# Minibinder edits against a bacterial oxidoreductase

The target is a bacterial TIGR03619 family F420-dependent LLM class oxidoreductase.

Target sequence: MKYGIAIRNMGPQSNRATFRACARCAEDAGFDALFVSDHLCIPPDQTEGSGGRYLDVLAALAYLAGMTNRIRIGVSVLVLPYRPAVLTAKQVATIQELSDERMILGVGVGWMKPEFDALGVEVHKRGAATTETLRVLHHLFGNRDAIAYRGKLVKFPAFVFEPHPKRPPIWVGGGSPKALERVVEFGDGWHPMQRAAELKPLVEDLRAQMHAAGKPEPEIVVRRGMKLDDTAAARARLDAEREAGATYFILDLGRYSDEREFSRGAENFMSKVVH

Starting binder: EKKSMAESLFDAQLDGEDGDENVSEETKAKKEELKAEFRKFYQENKDELDNVQPPYDSKFVDFLMKALKRLKE

All structures and binding outcomes here are computed predictions, not laboratory measurements.

## Ala12Met

Ala12Met leaves the modelled interaction about as strong as in the starting design, which remains the current lead. In the binder's first helix, alanine already rests against target Trp111. Methionine keeps that contact, reaches target Lys113 and Val123, and adds a backbone hydrogen bond to Arg126. Binder Gln53 meanwhile loses its hydrogen bond to target Arg223, which may offset the gain.

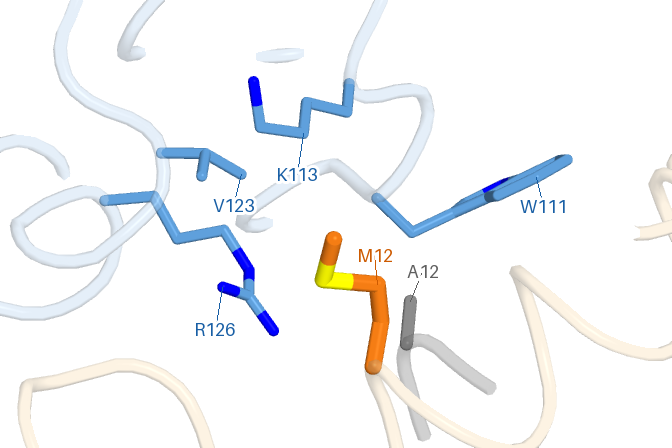
Ala12Met beside target Trp111, Lys113, Val123 and Arg126, with the old side chain gray, the new one orange and target residues blue. In every panel, a dashed line is a polar contact in that particular model; some don't hold up in repeat predictions, and the text doesn't count them.

## Asp18Asn and Val52Ala

These two loop edits make no appreciable difference to the modelled interaction and are dropped. Neutral Asn18 gives up the aspartate's salt bridge to target Lys178, while the smaller Ala52 loses the valine's contact with target Asp252. Neither contact appears essential.

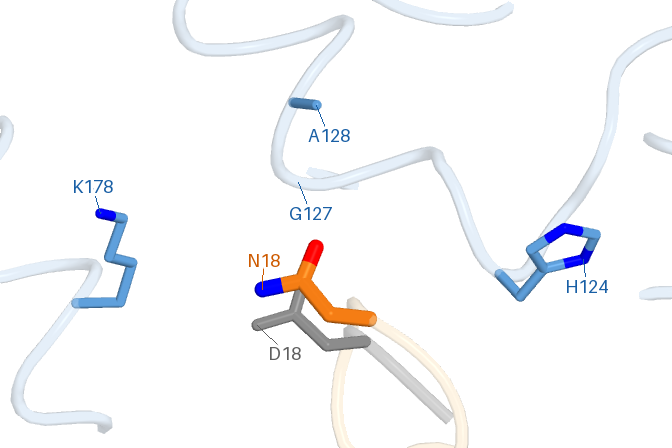
Asp18Asn with target His124, Gly127, Ala128 and Lys178.

## Ser4Asp, Met5Phe and Phe60Asp

With these three edits, the modelled interaction gets much weaker, and the binder cannot be placed reliably. In the current lead, Met5 lies against target Glu48 and Trp111, Ser4 grazes target Asp45 and Gln46, and Phe60 grazes target Met193. A rigid ring may fit poorly at position 5, Asp4 may repel target Asp45, or Asp60 may unsettle the binder's third helix. The causes cannot be separated.

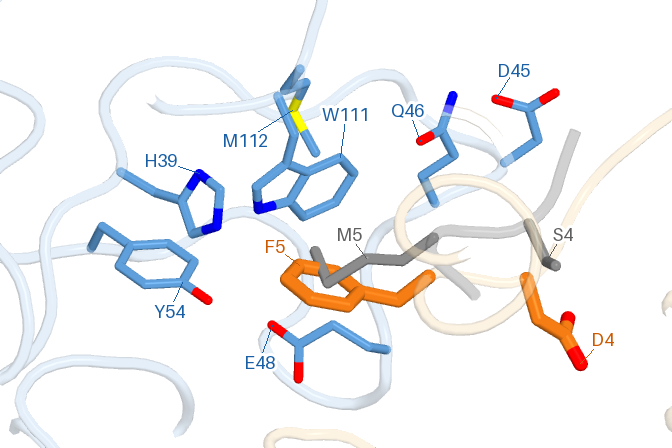
Met5Phe and Ser4Asp with target His39, Asp45, Gln46, Glu48, Tyr54, Trp111 and Met112.

## Leu9Ser and Gly19Leu

The modelled interaction weakens sharply with this pair, which leaves the binder's position uncertain. Serine removes a hydrophobic side chain that lies against target Trp111, and leucine replaces a loop glycine that only brushes target His124. Losing cover on the tryptophan is a plausible cause, though neither edit is tested alone.

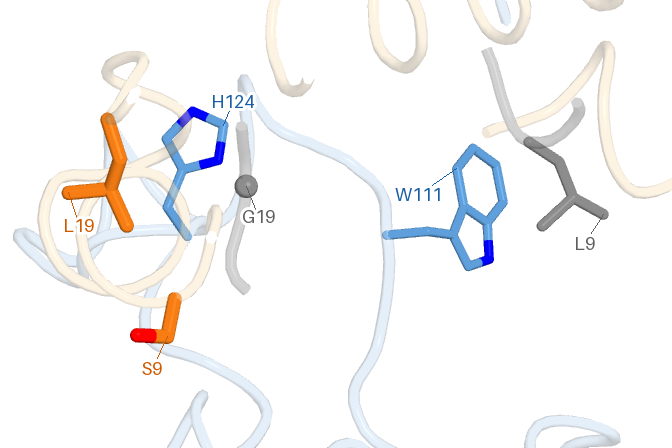
Leu9Ser and Gly19Leu, laid onto the earlier design's pose, with target Trp111 and His124.

## Gly16Asp

Gly16Asp has little effect on the modelled interaction and is not kept. This loop position trades a backbone hydrogen bond to target Arg126 for a salt bridge with target Lys178. Binder Glu17 and Asp18 gain hydrogen bonds to the target backbone, but binder Lys3, Asp50 and Gln53 lose bonds elsewhere, so the changes may cancel.

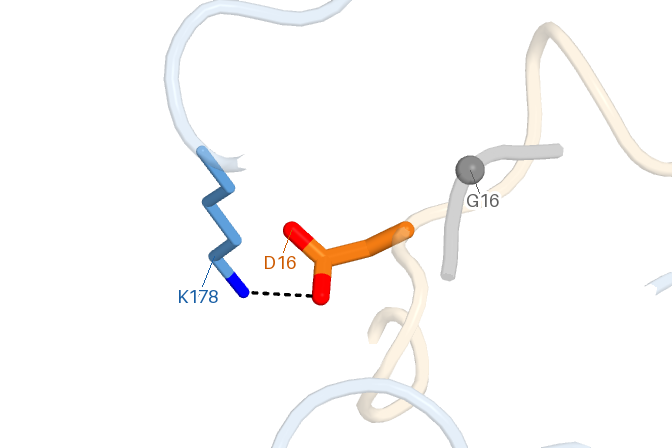
Gly16Asp with target Lys178.

## Asp50Ser, Val52Asp and Tyr56Phe

Together these loop edits make the modelled interaction stronger, and all three enter the current lead. Ser50 hydrogen-bonds to target Glu48, replacing a backbone bond to target Arg255. Where valine touched target Asp252, Asp52 forms salt bridges with target Arg8 and Arg255, lies along target Glu48 to Ser50, and hydrogen-bonds to that serine's backbone. Phe56 does not hold the tyrosine's contact with target Arg223 in this model. An acid suits the nearby arginines, but the gain belongs to the set.

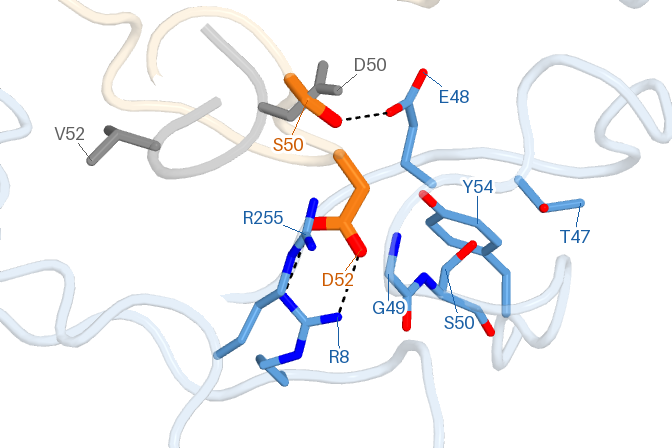
Val52Asp and Asp50Ser, with the old binder laid onto the new pose, beside target Arg8, Glu48, Gly49, Ser50 and Arg255.

## Met5Lys and Glu17Leu

This pair makes the modelled interaction far weaker. Lys5 stays against target Trp111 and Met112 and gains hydrogen bonds to target His39 and Tyr54, but it brings a charge into partly hydrophobic surroundings. Leu17 loses the glutamate's salt bridge to target Arg182 and its backbone bonds to Arg126 and Gly127, keeping only contact with Arg126. Binder Asp18 also parts from target Lys178. Either edit could be responsible.

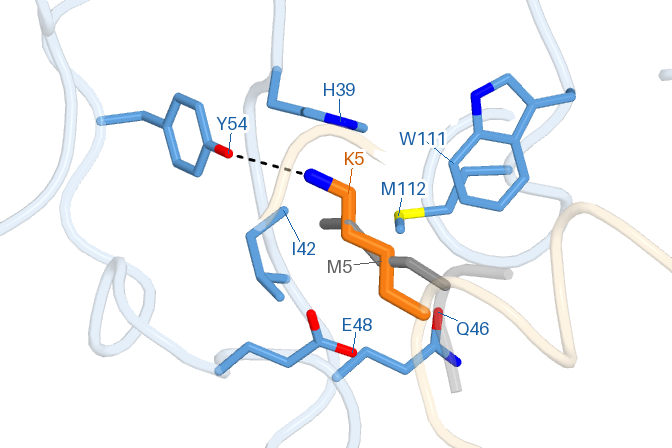
Met5Lys with target His39, Ile42, Gln46, Glu48, Tyr54, Trp111 and Met112.

## Pro55Gln

The modelled interaction gets stronger with Pro55Gln, which joins the current lead. Proline has no lasting target contact and glutamine only skims target Met193, so direct contacts explain little. Removing proline may let the loop settle differently. Binder Asp62 also no longer sits close to target Glu198, which may ease repulsion between the acids.

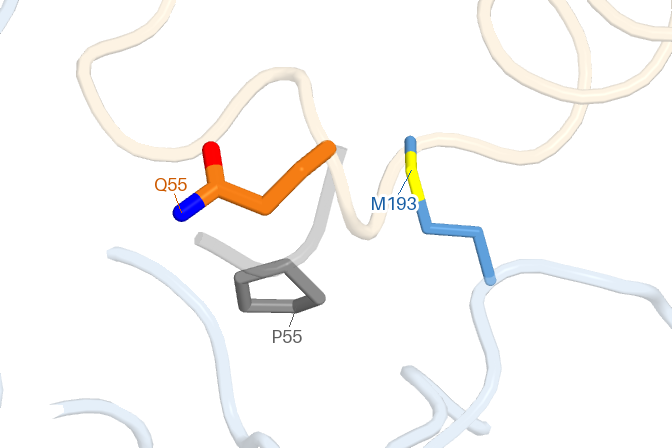
Pro55Gln near target Met193, with the old binder laid onto the new pose.

## Lys2Leu, Ser4Lys and Gly16Gln

These edits weaken the modelled interaction and are set aside. Leu2 makes fuller contact with target Asp45, but Lys4, like the serine, only brushes target Asp45, Gln46 and Glu48, forming no salt bridge. Gln16 loses the glycine's backbone bond to target Arg126, although Gly16Asp loses it too without penalty. Perhaps more telling, binder Met5 separates from target Glu48, and binder Ser8 from target Trp111.

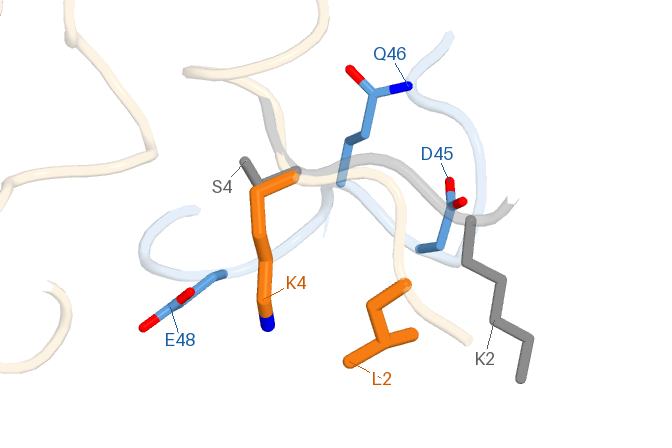
Ser4Lys and Lys2Leu with target Asp45, Gln46 and Glu48.

## Ala36Glu, Asp52Pro and Met65Asn

A weaker modelled interaction follows from this combination. Position 36, in the second helix, stays clear of the target. Pro52 finds target Met10 and Tyr54 but cannot keep the aspartate's salt bridge to target Arg8 or its hydrogen bond to target Ser50. In the third helix, Asn65 exchanges methionine's contact with target Gln194 and Glu198 for a hydrogen bond to Glu198. The losses at either 52 or 65 could outweigh the new contacts.

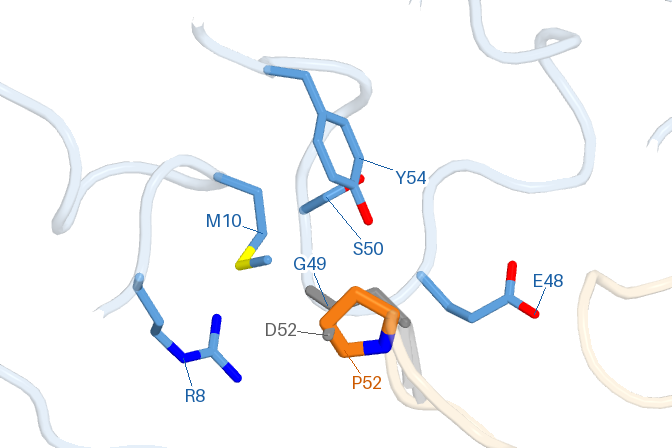
Asp52Pro with target Arg8, Met10, Glu48, Gly49, Ser50 and Tyr54.

## Glu17Arg

On its own, Glu17Arg makes the modelled interaction weaker. The glutamate nestles among target Val109, Arg126, Gly127 and Lys178 and forms a salt bridge with Arg182, whereas the arginine merely grazes Lys178. This positively charged patch appears to favor an acid, which also fits the result for the candidate containing Glu17Leu.

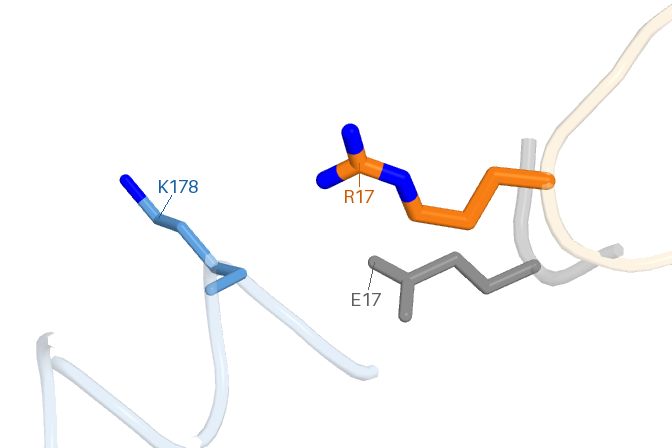
Glu17Arg near target Lys178, with the old binder laid onto the new pose.

## Gln55Glu

The modelled interaction holds about level with Gln55Glu, so the current lead keeps glutamine. Glutamate is similarly peripheral, skimming target Trp111 and Met193. Its tolerance suggests that the benefit of replacing proline does not depend on glutamine's amide.

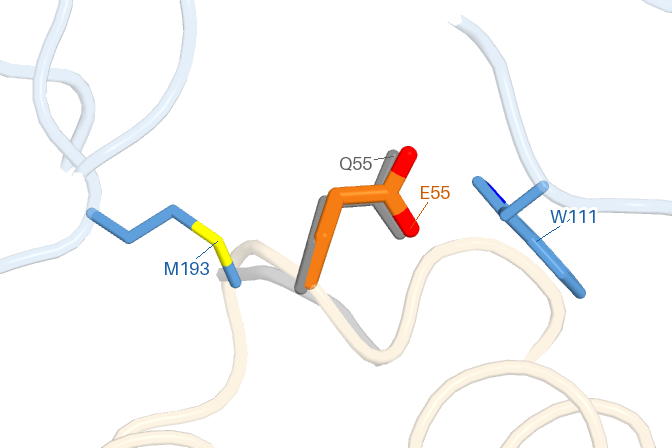
Gln55Glu with target Trp111 and Met193.

## Gln55Ile and Phe56Glu

Here the modelled interaction gets much weaker. Ile55 makes no lasting target contact. Phe56 rests against target Arg223 in the current lead, while Glu56 only brushes target Arg224 and forms no salt bridge. Binder Asp57 pairs with target Arg237, and binder Met5 loses target Ile42, Glu48 and Met112, suggesting a shifted binder. Losing the ring may be the cause, but branched isoleucine could also distort the loop.

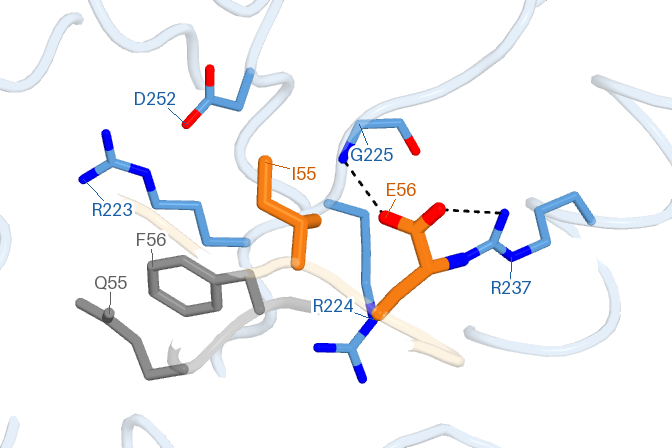
Phe56Glu and Gln55Ile, with the old binder laid onto the new pose, beside target Arg223, Arg224, Gly225, Arg237 and Asp252.

## Lys3Gln

Lys3Gln leaves the modelled interaction essentially unchanged and is not carried forward. Lysine lightly touches target Asp45 and Gln46, and glutamine makes a backbone hydrogen bond to Asp45. Positive charge seems unnecessary at this position in the binder's opening loop.

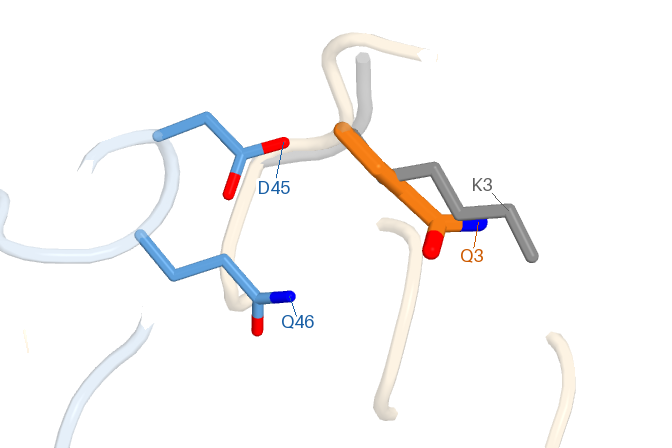
Lys3Gln with target Asp45 and Gln46.

## Ser8Glu and Gly19Arg

This pair strengthens the modelled interaction and joins the current lead. Glu8 keeps the serine's hydrogen bond to target Gln46 and its contact with Trp111, and the longer side chain reaches target Met112 and Pro114. Arg19 lies against target His124, which glycine only brushed, and the two backbones form a hydrogen bond. Binder Glu17 and Asp18 also gain bonds to the backbone of target Arg126. Both the helix and the loop appear better seated, though their contributions are not isolated.

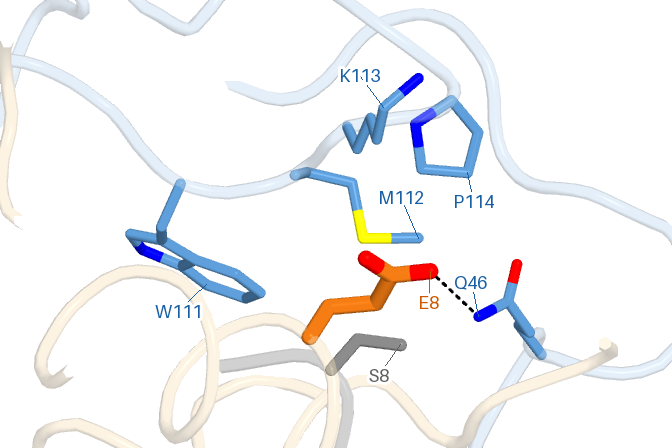
Ser8Glu with target Gln46, Trp111, Met112, Lys113 and Pro114.

## What the target favors

The best design overall carries Ser8Glu, Gly19Arg, Asp50Ser, Val52Asp, Pro55Gln and Tyr56Phe. Its modelled interaction is much stronger than the starting design's, and its interface is predicted with confidence.

Final binder: EKKSMAEELFDAQLDGEDRDENVSEETKAKKEELKAEFRKFYQENKDELSNDQPQFDSKFVDFLMKALKRLKE

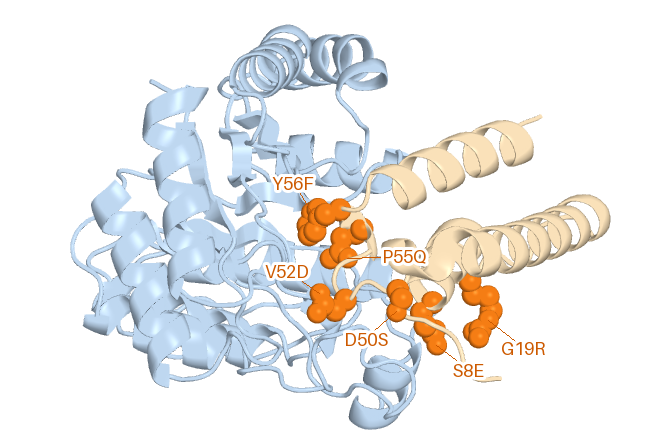
The final complex, with the target pale blue, the binder pale orange and side chains that differ from the start shown as orange spheres.

The predictions favor nonpolar cover for target Trp111 from binder Met5, Leu9 and Ala12, with Glu8 alongside bonding to target Gln46. Extra bulk at position 12 brings no clear benefit. The following loop wants an acid at 17, facing target Arg182, and backbone hydrogen bonds along target His124 to Ala128, made by a stretch that includes binder Asp18 and Arg19.

In the binder's later loop, the favored combination is a small polar residue at 50, an acid at 52 facing target Arg8, glutamine or glutamate rather than proline at 55, and an aromatic ring at 56 against target His191 and Arg223. The third helix lies along target Met193 to Arg195 through Ser58, Val61 and Met65, with salt bridges from binder Asp62 to target Arg195 and from binder Lys69 to target Glu198.

The clearest thing to avoid is arginine at binder position 17. The predictions also caution against phenylalanine or lysine at 5, serine at 9, proline at 52 and glutamate at 56, though each appears only alongside other edits.